# Reading a cofilin minibinder, side chain by side chain

The target was the actin-binding protein cofilin, from Lichtheimiaceae: MYHRDVLNCAMPTSGFTIHQECHEQLEKLKLGKGGIKYIVFKINDDYDQVLVDQVGSNEEGYYDNFLSCLPPKAPRYAVLDLEFKVPNDPDHLTKRKFIFFAWSPDECSVKEKMVHALNLRAFRRLFIGSSVHIQGADVSDFDLEKVIKKACSPTAED

The starting design was a 63-residue minibinder: EKEKDSFSINFNFSEEQLEEFLELREYIRKYSDDIKKIIVKKIKKDGKKYYKATIIFYDDDED

A model of the two together, with the target as the first chain:
């Protein structure tokens, strides 16, 4: 009994799982169903499962709504369908890209930050359609202009 | 670009958290073989001291 609590409080093991709702919402996002624009994910209190925290709708101001979902003292993962106009494009081209975010604010405990970091790679593999990945500890790291600049860069392969 | 050949993530932690971090680092060394390297740097900024940990993973390549 107490042995399990110590191990779970220390670090995740190979038993880390992803709740089925995460798969369901990711599929809806990828297929453009349900009006979903972003999904925020959290790690549960036992540090052994990723859950859906919030799902954001496709409405004006969705990016600011997304930023408001990021708690100042807890880590998160997120995926967002970013629609933007290419800067300085004479044809005013609009693009859509899926952006993966890793939110790890400084005020988290070191255990939370470590668990979040250790499972980031495995969780990221579920979103195979994105080559744009952004890490941040402060909301300014996810400033929209910075994100658009990264989304417009030549794609790094793999 | 093909210049990025490893995946990494970083986070900050305080002096008070150092002992707990070191215990966690030893734990993940036993139970995770995805990790290539863990770098820890002591940072002094605005009169405050803290640490930045960088976790570097092995590439996922199969060739």
């Amino acid at each position: 009994m107490y042995h399990r609590d110590v191990l779970n409080c220390a670090m995740p093991t190979s038993g880390f799982t992803i709740h089925q709702e995460c798969h369901e919402q990711l599929e809806k996002l990828k297929l453009g169903k349900g009006g979903i624009k972003y999904i925020v994910f959290k790690i549960n209190d036992d540090y052994d499962q990723v859950l859906v925290d919030q799902v954001g709708s496709n409405e004006e101001g969705y990016y600011d709504n997304f930023l408001s979902c990021l708690p100042p003292k807890a880590p998160r993962y997120a995926v967002l369908d970013l629609e933007f106009k290419v800067p300085n494009d004479p044809d005013h081209l609009t693009k859509r890209k899926f952006i993966f975010f890793a939110w790890s604010p400084d005020e988290c405990s070191v255990k939370e930050k470590m668990v979040h970091a250790l499972n980031l790679r495995a969780f990221r593999r579920l979103f195979i359609g994105s080559s744009v990945h952004i890490q941040g500890a402060d909301v300014s790291d996810f400033d929209l202009e910075k994100v658009i600049k990264k989304a417009c860069s030549p794609t790094a392969e793999d | 670009e093909k210049e990025k050949d490893s995946f990494s993530i970083n986070f900050n932690f305080s002096e008070e958290q150092l002992e707990e971090f070191l215990e966690l680092r030893e734990y993940i060394r036993k139970y995770s073989d995805d990790i290539k390297k863990i770098i820890v740097k002591k940072i002094k900024k605005d009169g405050k001291k803290y640490y930045k940990a960088t976790i570097i993973f092995y590439d996922d390549d199969e060739d």

The site centered on a helical stretch of cofilin that offered hydrophobic V110, M114, A117, L118 and L120, flanked by lysines and arginines. The binder laid its first strand and its helix against this surface. The strand's backbone hydrogen-bonded to cofilin's K113 and Q135, while the acidic tail met cofilin's R121 and R125. Below, residues numbered above 100 are cofilin's, and lower numbers are the binder's unless stated otherwise.

Every structure and verdict here came from prediction, with no affinity measured. Each mutant was made from the best design so far and compared with it.

## 1. F11L and F21D

With F11L in the first strand and F21D in the helix, the mutant ranked worse. F11 had rested against K113 and M114, and F21 against V110 and M114. Afterward, the model could not place the binder reliably. Shrinking one ring to leucine and swapping the other for a charge probably spoiled the hydrophobic cover over M114, though their effects could not be separated.

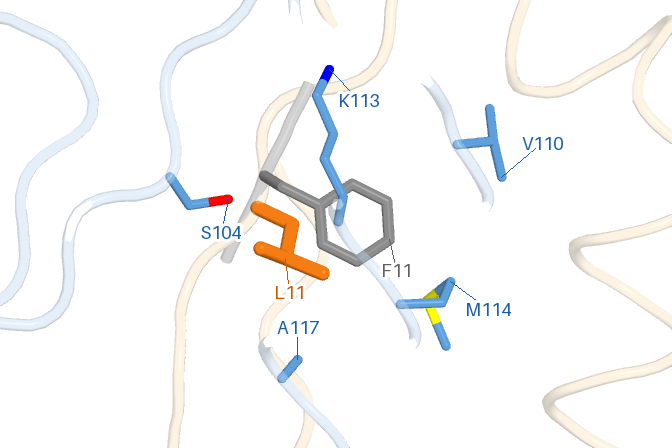
F11L beside cofilin's V110, K113, M114 and A117, with the old side chain gray, the new one orange and target residues blue. These views use one predicted model apiece and draw its polar contacts as dashes; the discussion ignores those that don't recur across predictions.

## 2. E1G and L24T

Pairing E1G at the N-terminus with L24T in the helix left the ranking about the same. Position 1 had no lasting contact either way. L24 had reached cofilin's M11, V110, K111 and M114, whereas the shorter threonine kept only M114. New contacts elsewhere, including a salt bridge from K45 to D106, may have compensated. Neither mutation was kept.

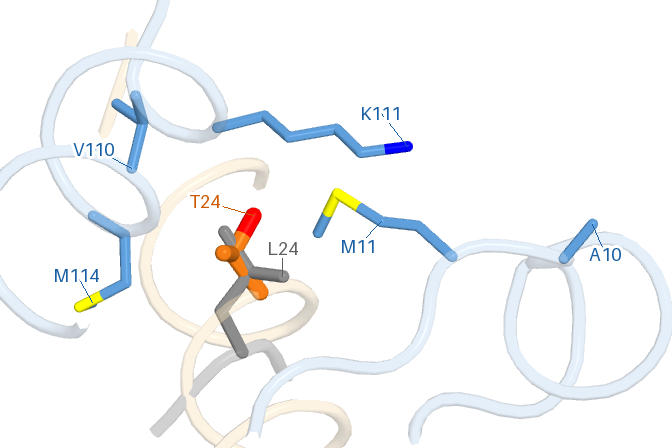
L24T with cofilin's M11, V110, K111 and M114.

## 3. E20W

The helix mutation E20W was far inferior by the score. Glutamate had lain against V110, and with tryptophan there was no dependable binding arrangement. A large ring might seem a natural partner for valine, but this position may have lacked room or needed a polar group.

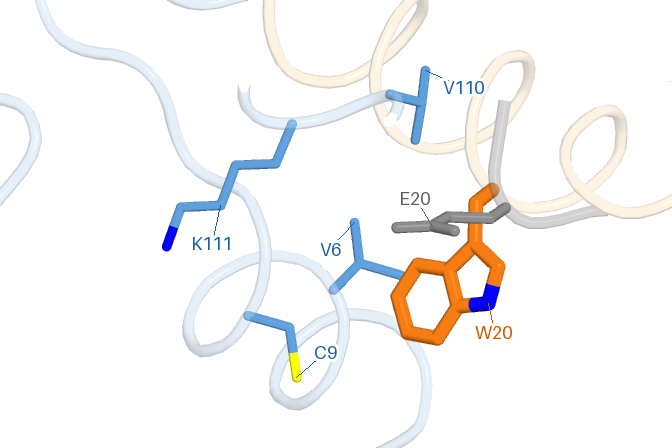
E20W with cofilin's V6, C9, V110 and K111.

## 4. I9E and Y27L

A mutant carrying I9E in the first strand and Y27L in the helix roughly tied with the starting design and was set aside. Glutamate retained isoleucine's contacts with A117 and L120 and turned the contact with Q135 into a hydrogen bond. Position 27 moved from cofilin's M11 to its V6. Elsewhere, the K45 salt bridge to D106 appeared, while F7 lost touch with L120.

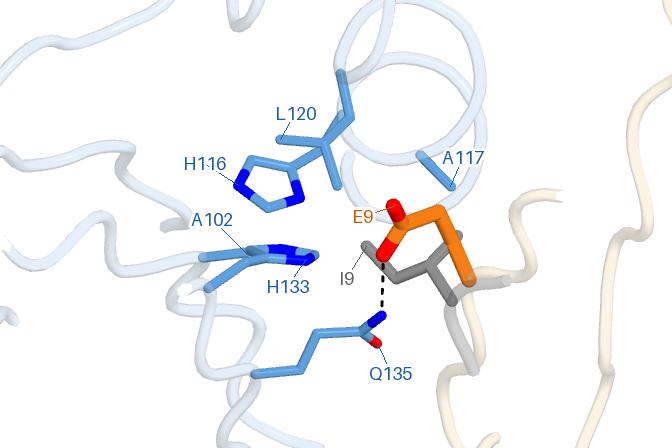
I9E among cofilin's A117, L120, H133 and Q135.

## 5. L24F and Y27Q

Two helix mutations, L24F and Y27Q, made no appreciable difference to the score. Phenylalanine held on to V110, K111 and M114, suggesting that position 24 had room for a larger hydrophobic group. Both positions lost cofilin's M11, and glutamine only grazed the target's N-terminal residues. The pair was not carried forward.

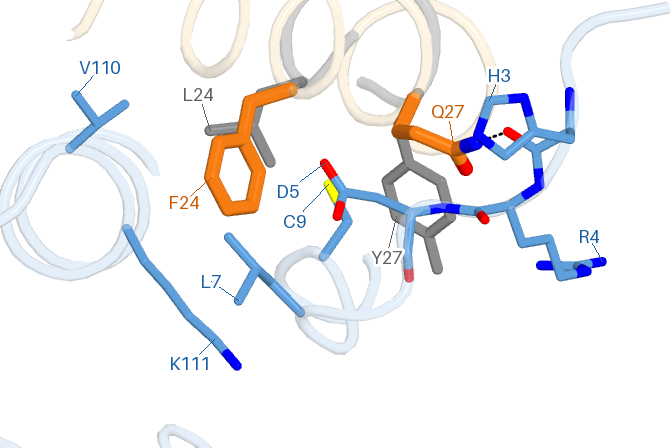
L24F and Y27Q with cofilin's H3, R4, V110 and K111.

## 6. Q17S

By the model, Q17S in the helix left the design about as likely to bind. The smaller serine still met V110, as glutamine had, although the binder shifted and D60 lost its salt bridge to R125. That bridge was apparently dispensable. The starting design remained the best design so far.

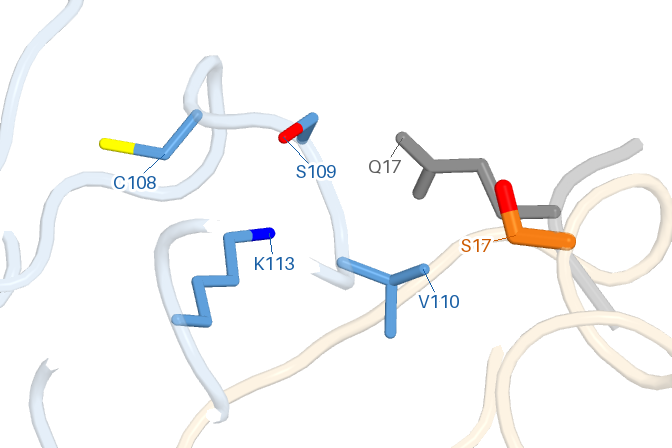
Q17S near cofilin's C108, S109, V110 and K113.

## 7. I9L and E20D

The combination of I9L and E20D ranked worse. I9 had sat against A117, L120 and Q135, and E20 against V110, but the mutant's placement was too uncertain to describe. Both swaps preserved chemical class, so isoleucine's branching or glutamate's extra length may have mattered.

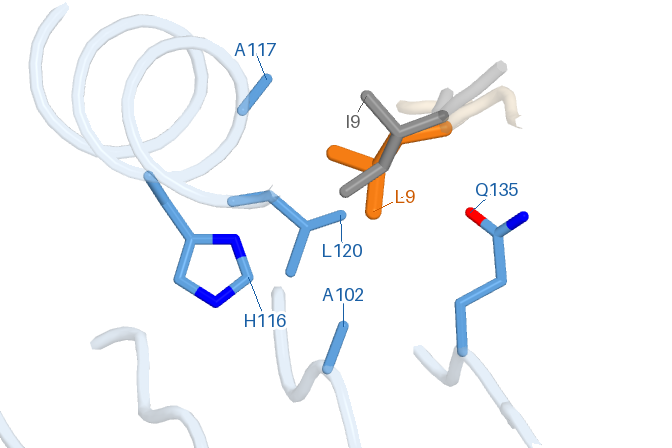
I9L with cofilin's H116, A117, L120 and Q135.

## 8. S32Y

S32Y, in the loop after the helix, ranked far better and became the best design so far. Serine had made no consistent contact, while tyrosine reached cofilin's P12 and L118. Its broad ring probably extended the interface over nonpolar surface that serine could not cover. Elsewhere, Q17 gained hydrogen bonds to K113 and the backbone of C108, K45 formed a salt bridge with D106, and Y58 lost its backbone hydrogen bond to R121.

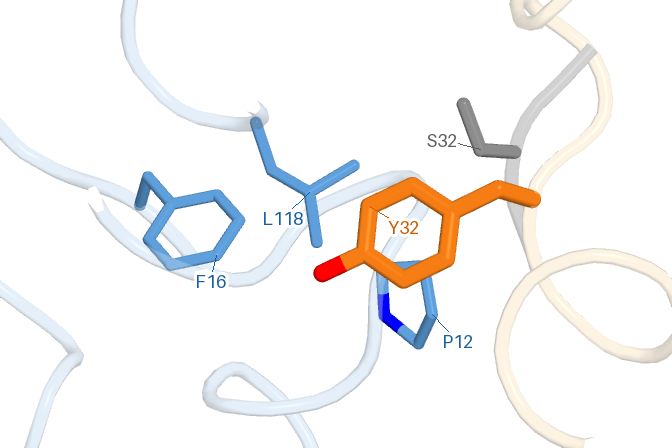
S32Y beside cofilin's P12, F16 and L118.

## 9. Y27L and Y31N

Adding the helix mutations Y27L and Y31N to the S32Y design left its standing essentially unchanged. Y27 had leaned on cofilin's M11, and Y31 had brushed its T13. Both replacements met cofilin's L7 instead, and D60 lost its salt bridge to R121. This end of the helix seemed able to trade partners along the target's N-terminal loop. Neither mutation was retained.

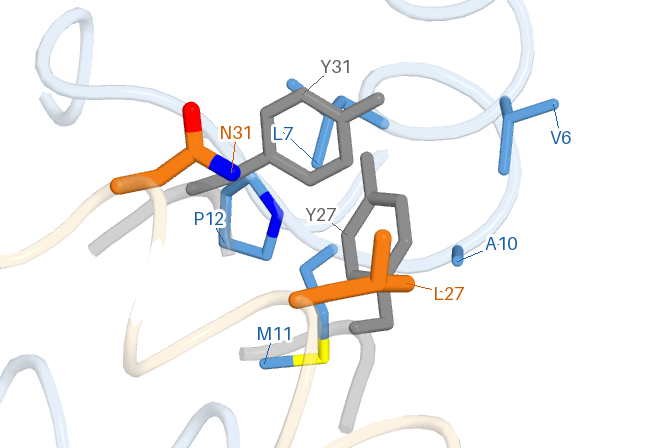
Y27L and Y31N with cofilin's V6, L7, M11 and P12.

## 10. D60E

D60E in the tail scored about level with the best design so far and was dropped. Despite having the same charge, glutamate lost aspartate's salt bridge to R121 and found no stable partner. Meanwhile, Y27 gained packing and a hydrogen bond with cofilin's N8. Either that offset the loss or the bridge contributed little.

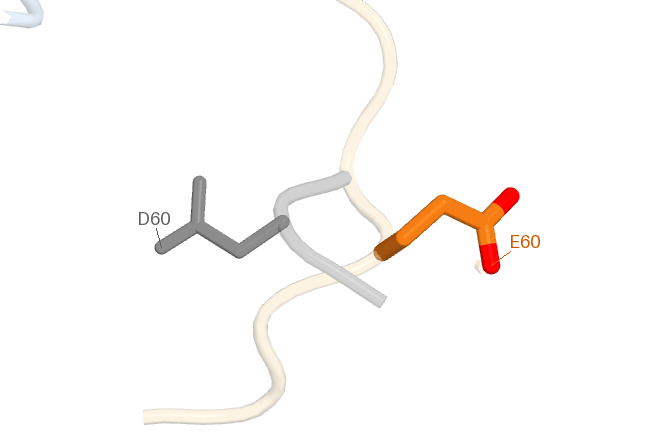
D60E, with the old binder overlaid on the new pose and no cofilin residue near enough to draw.

## 11. F11V and K45I

Together, F11V in the first strand and K45I in the second made the design far less likely to bind, by the model. F11 had spanned K113, M114 and A117, but valine reached only K113. Uncharged isoleucine gave up lysine's salt bridge to D106 and had no regular contact. Lost hydrophobic cover and lost charge pairing were both plausible causes.

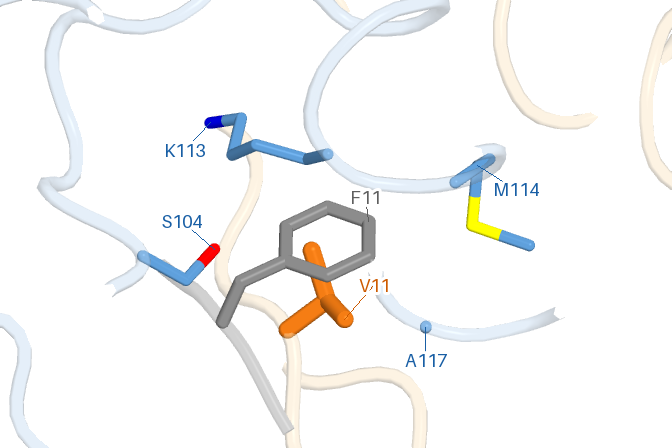
F11V with cofilin's S104, K113, M114 and A117.

## 12. I9E

Made alone on the S32Y design, I9E was inferior by the score. As in mutant 4, glutamate stayed against A117 and L120 and hydrogen-bonded to Q135, so the contacts showed no obvious loss. Placing a charge beside nonpolar residues may have carried a cost, one that Y27L or the different parent had masked earlier.

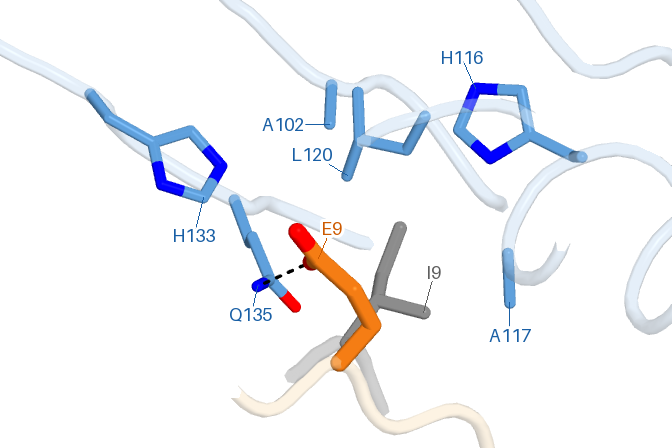
I9E near cofilin's A102, A117, L120 and Q135.

## 13. Y32N and K45Y

The mutant with Y32N and K45Y ranked far worse. Where Y32 had covered cofilin's P12 and L118, asparagine merely skimmed the target's T13 and L118. Tyrosine at 45 reduced the D106 salt bridge to a glancing contact, and Q17 lost its hydrogen bond to K113. Given mutant 8, losing the ring at 32 probably hurt, although K45Y could have shared the blame.

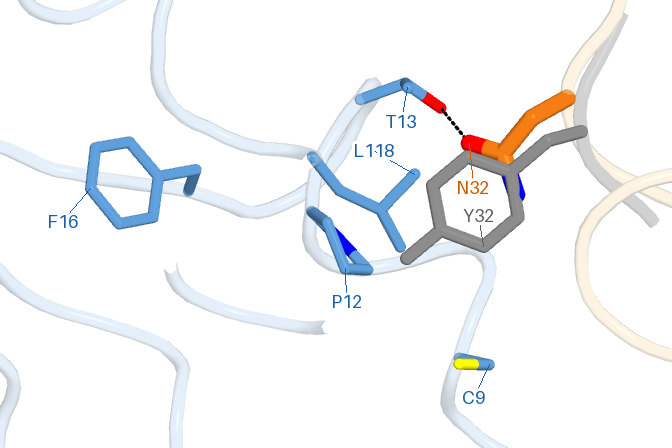
Y32N with cofilin's P12, T13, F16 and L118.

## 14. D59P

The score was largely indifferent to D59P in the tail, and the mutation was not kept. Aspartate had lacked a persistent contact in the best design so far, whereas proline's backbone accepted a hydrogen bond from R121. As with D60E, changing the tail's hold on that arginine seemed to count for little.

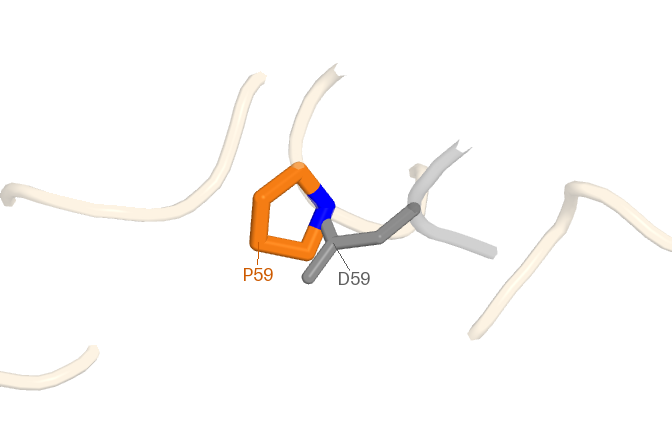
D59P, with no cofilin residue close enough to be shown.

## 15. S6Y and I28A

S6Y in the N-terminal loop and I28A in the helix proved superior by the score, and both joined S32Y in the best design so far. Serine had lacked a regular partner, but tyrosine reached H133. Alanine kept isoleucine's contact with L118 while giving up M114, and Q17 lost its hydrogen bond to K113. The new aromatic contact may have helped, or the smaller residue may have let the helix settle more comfortably. Neither was tested alone.

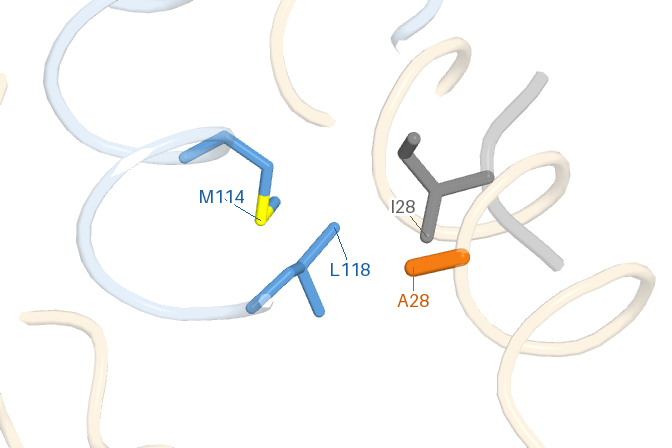
I28A beside cofilin's M114 and L118.

## 16. Q17E and I35V

With Q17E in the helix and I35V in the following loop, the design was more likely to bind, by the model, and both were carried forward. Glutamate preserved the packing against V110 and added a hydrogen bond to its backbone. Carboxylates suit the exposed amides at the start of a helix, which could explain a benefit here. Valine had only a faint version of isoleucine's L118 contact, but Y27 now reached L118 and cofilin's P12, losing a hydrogen bond to the target's M11 backbone. Y32 also met N119. Either mutation could have driven the gain.

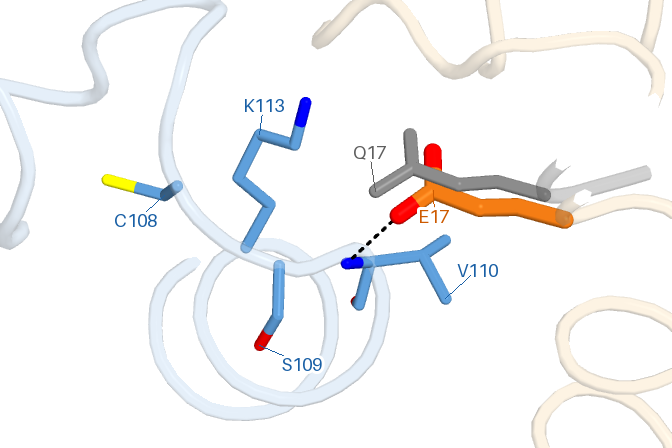
Q17E with cofilin's C108, S109, V110 and K113.

## 17. I9E and F21Y

Combining I9E with F21Y gave a mutant that ranked worse. Tyrosine kept phenylalanine's contacts with V110 and M114. Glutamate still met A117 and L120 but lost Q135, as did the backbone of neighboring S8. Other contacts rearranged, with Y27 leaving L118 and I55 reaching it. Mutant 12 made I9E the likelier cause.

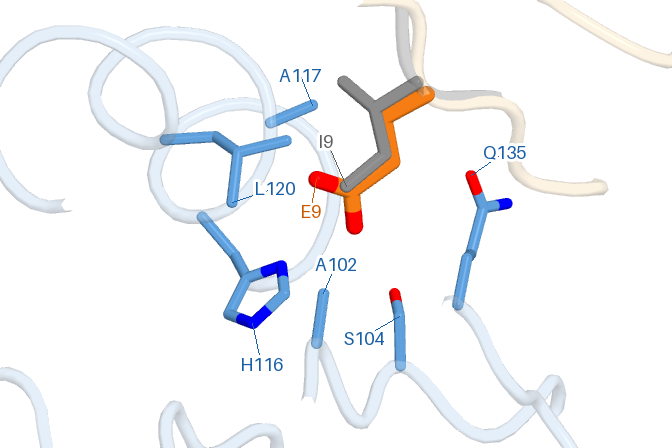
I9E with cofilin's S104, A117, L120 and Q135.

## 18. N12P and F21Y

N12P in the first strand, together with F21Y, ranked about the same and was not adopted. Proline lost asparagine's hydrogen bond to D106 but stayed against it and preserved the backbone bond to K113. Tyrosine again covered V110 and M114, and Y27 again left L118. The added hydroxyl thus appeared tolerable, strengthening the case against I9E in the previous mutant.

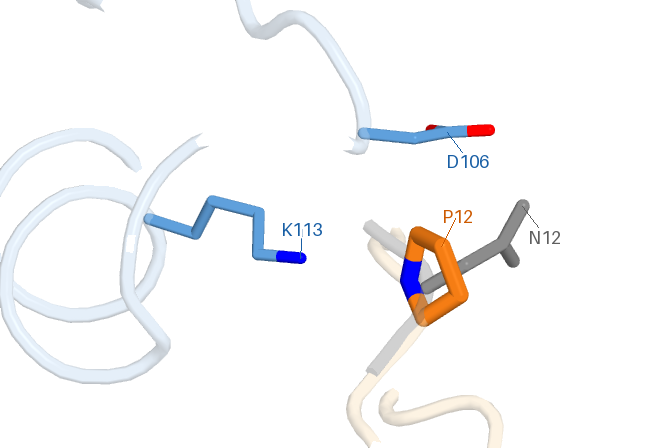
N12P beside cofilin's D106 and K113.

## What this target wants from a binder

The best design overall was mutant 16: EKEKDYFSINFNFSEEELEEFLELREYARKYYDDVKKIIVKKIKKDGKKYYKATIIFYDDDED

It carried S6Y, Q17E, I28A, S32Y and I35V, ranked far better than the start, and had a confidently predicted interface. In this complex, Y6 made a backbone hydrogen bond to R124, Y27 covered cofilin's M11, P12 and L118, and Y32 lay against L118 and hydrogen-bonded to N119.

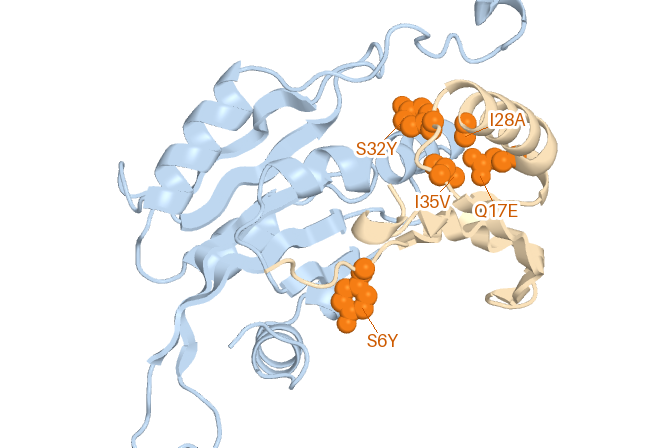
The whole final complex, with cofilin pale blue, the binder pale orange and side chains that differ from the start as orange spheres.

The predictions favored broad hydrophobic cover over cofilin's helical face: isoleucine at binder position 9 against A117 and L120, aromatic rings at 11 and 21 around M114, and tyrosine at 32 on L118, the only gain traced to a single mutation. Around that core, the best design had strand backbone bonds to K113 and Q135, lysine at 45 opposite D106, and glutamates at 17 and 20 beside V110. S6Y with I28A, and Q17E with I35V, were supported only as pairs.

Positions 12, 24, 27 and 31 and the acidic tail tolerated the changes tried. The predictions argued against tryptophan at 20 and, in the improved designs, glutamate at 9. On the evidence of double mutants, they also disfavored removing the rings at 11, 21 or 32, replacing the lysine at 45, and even the conservative pairing of I9L with E20D.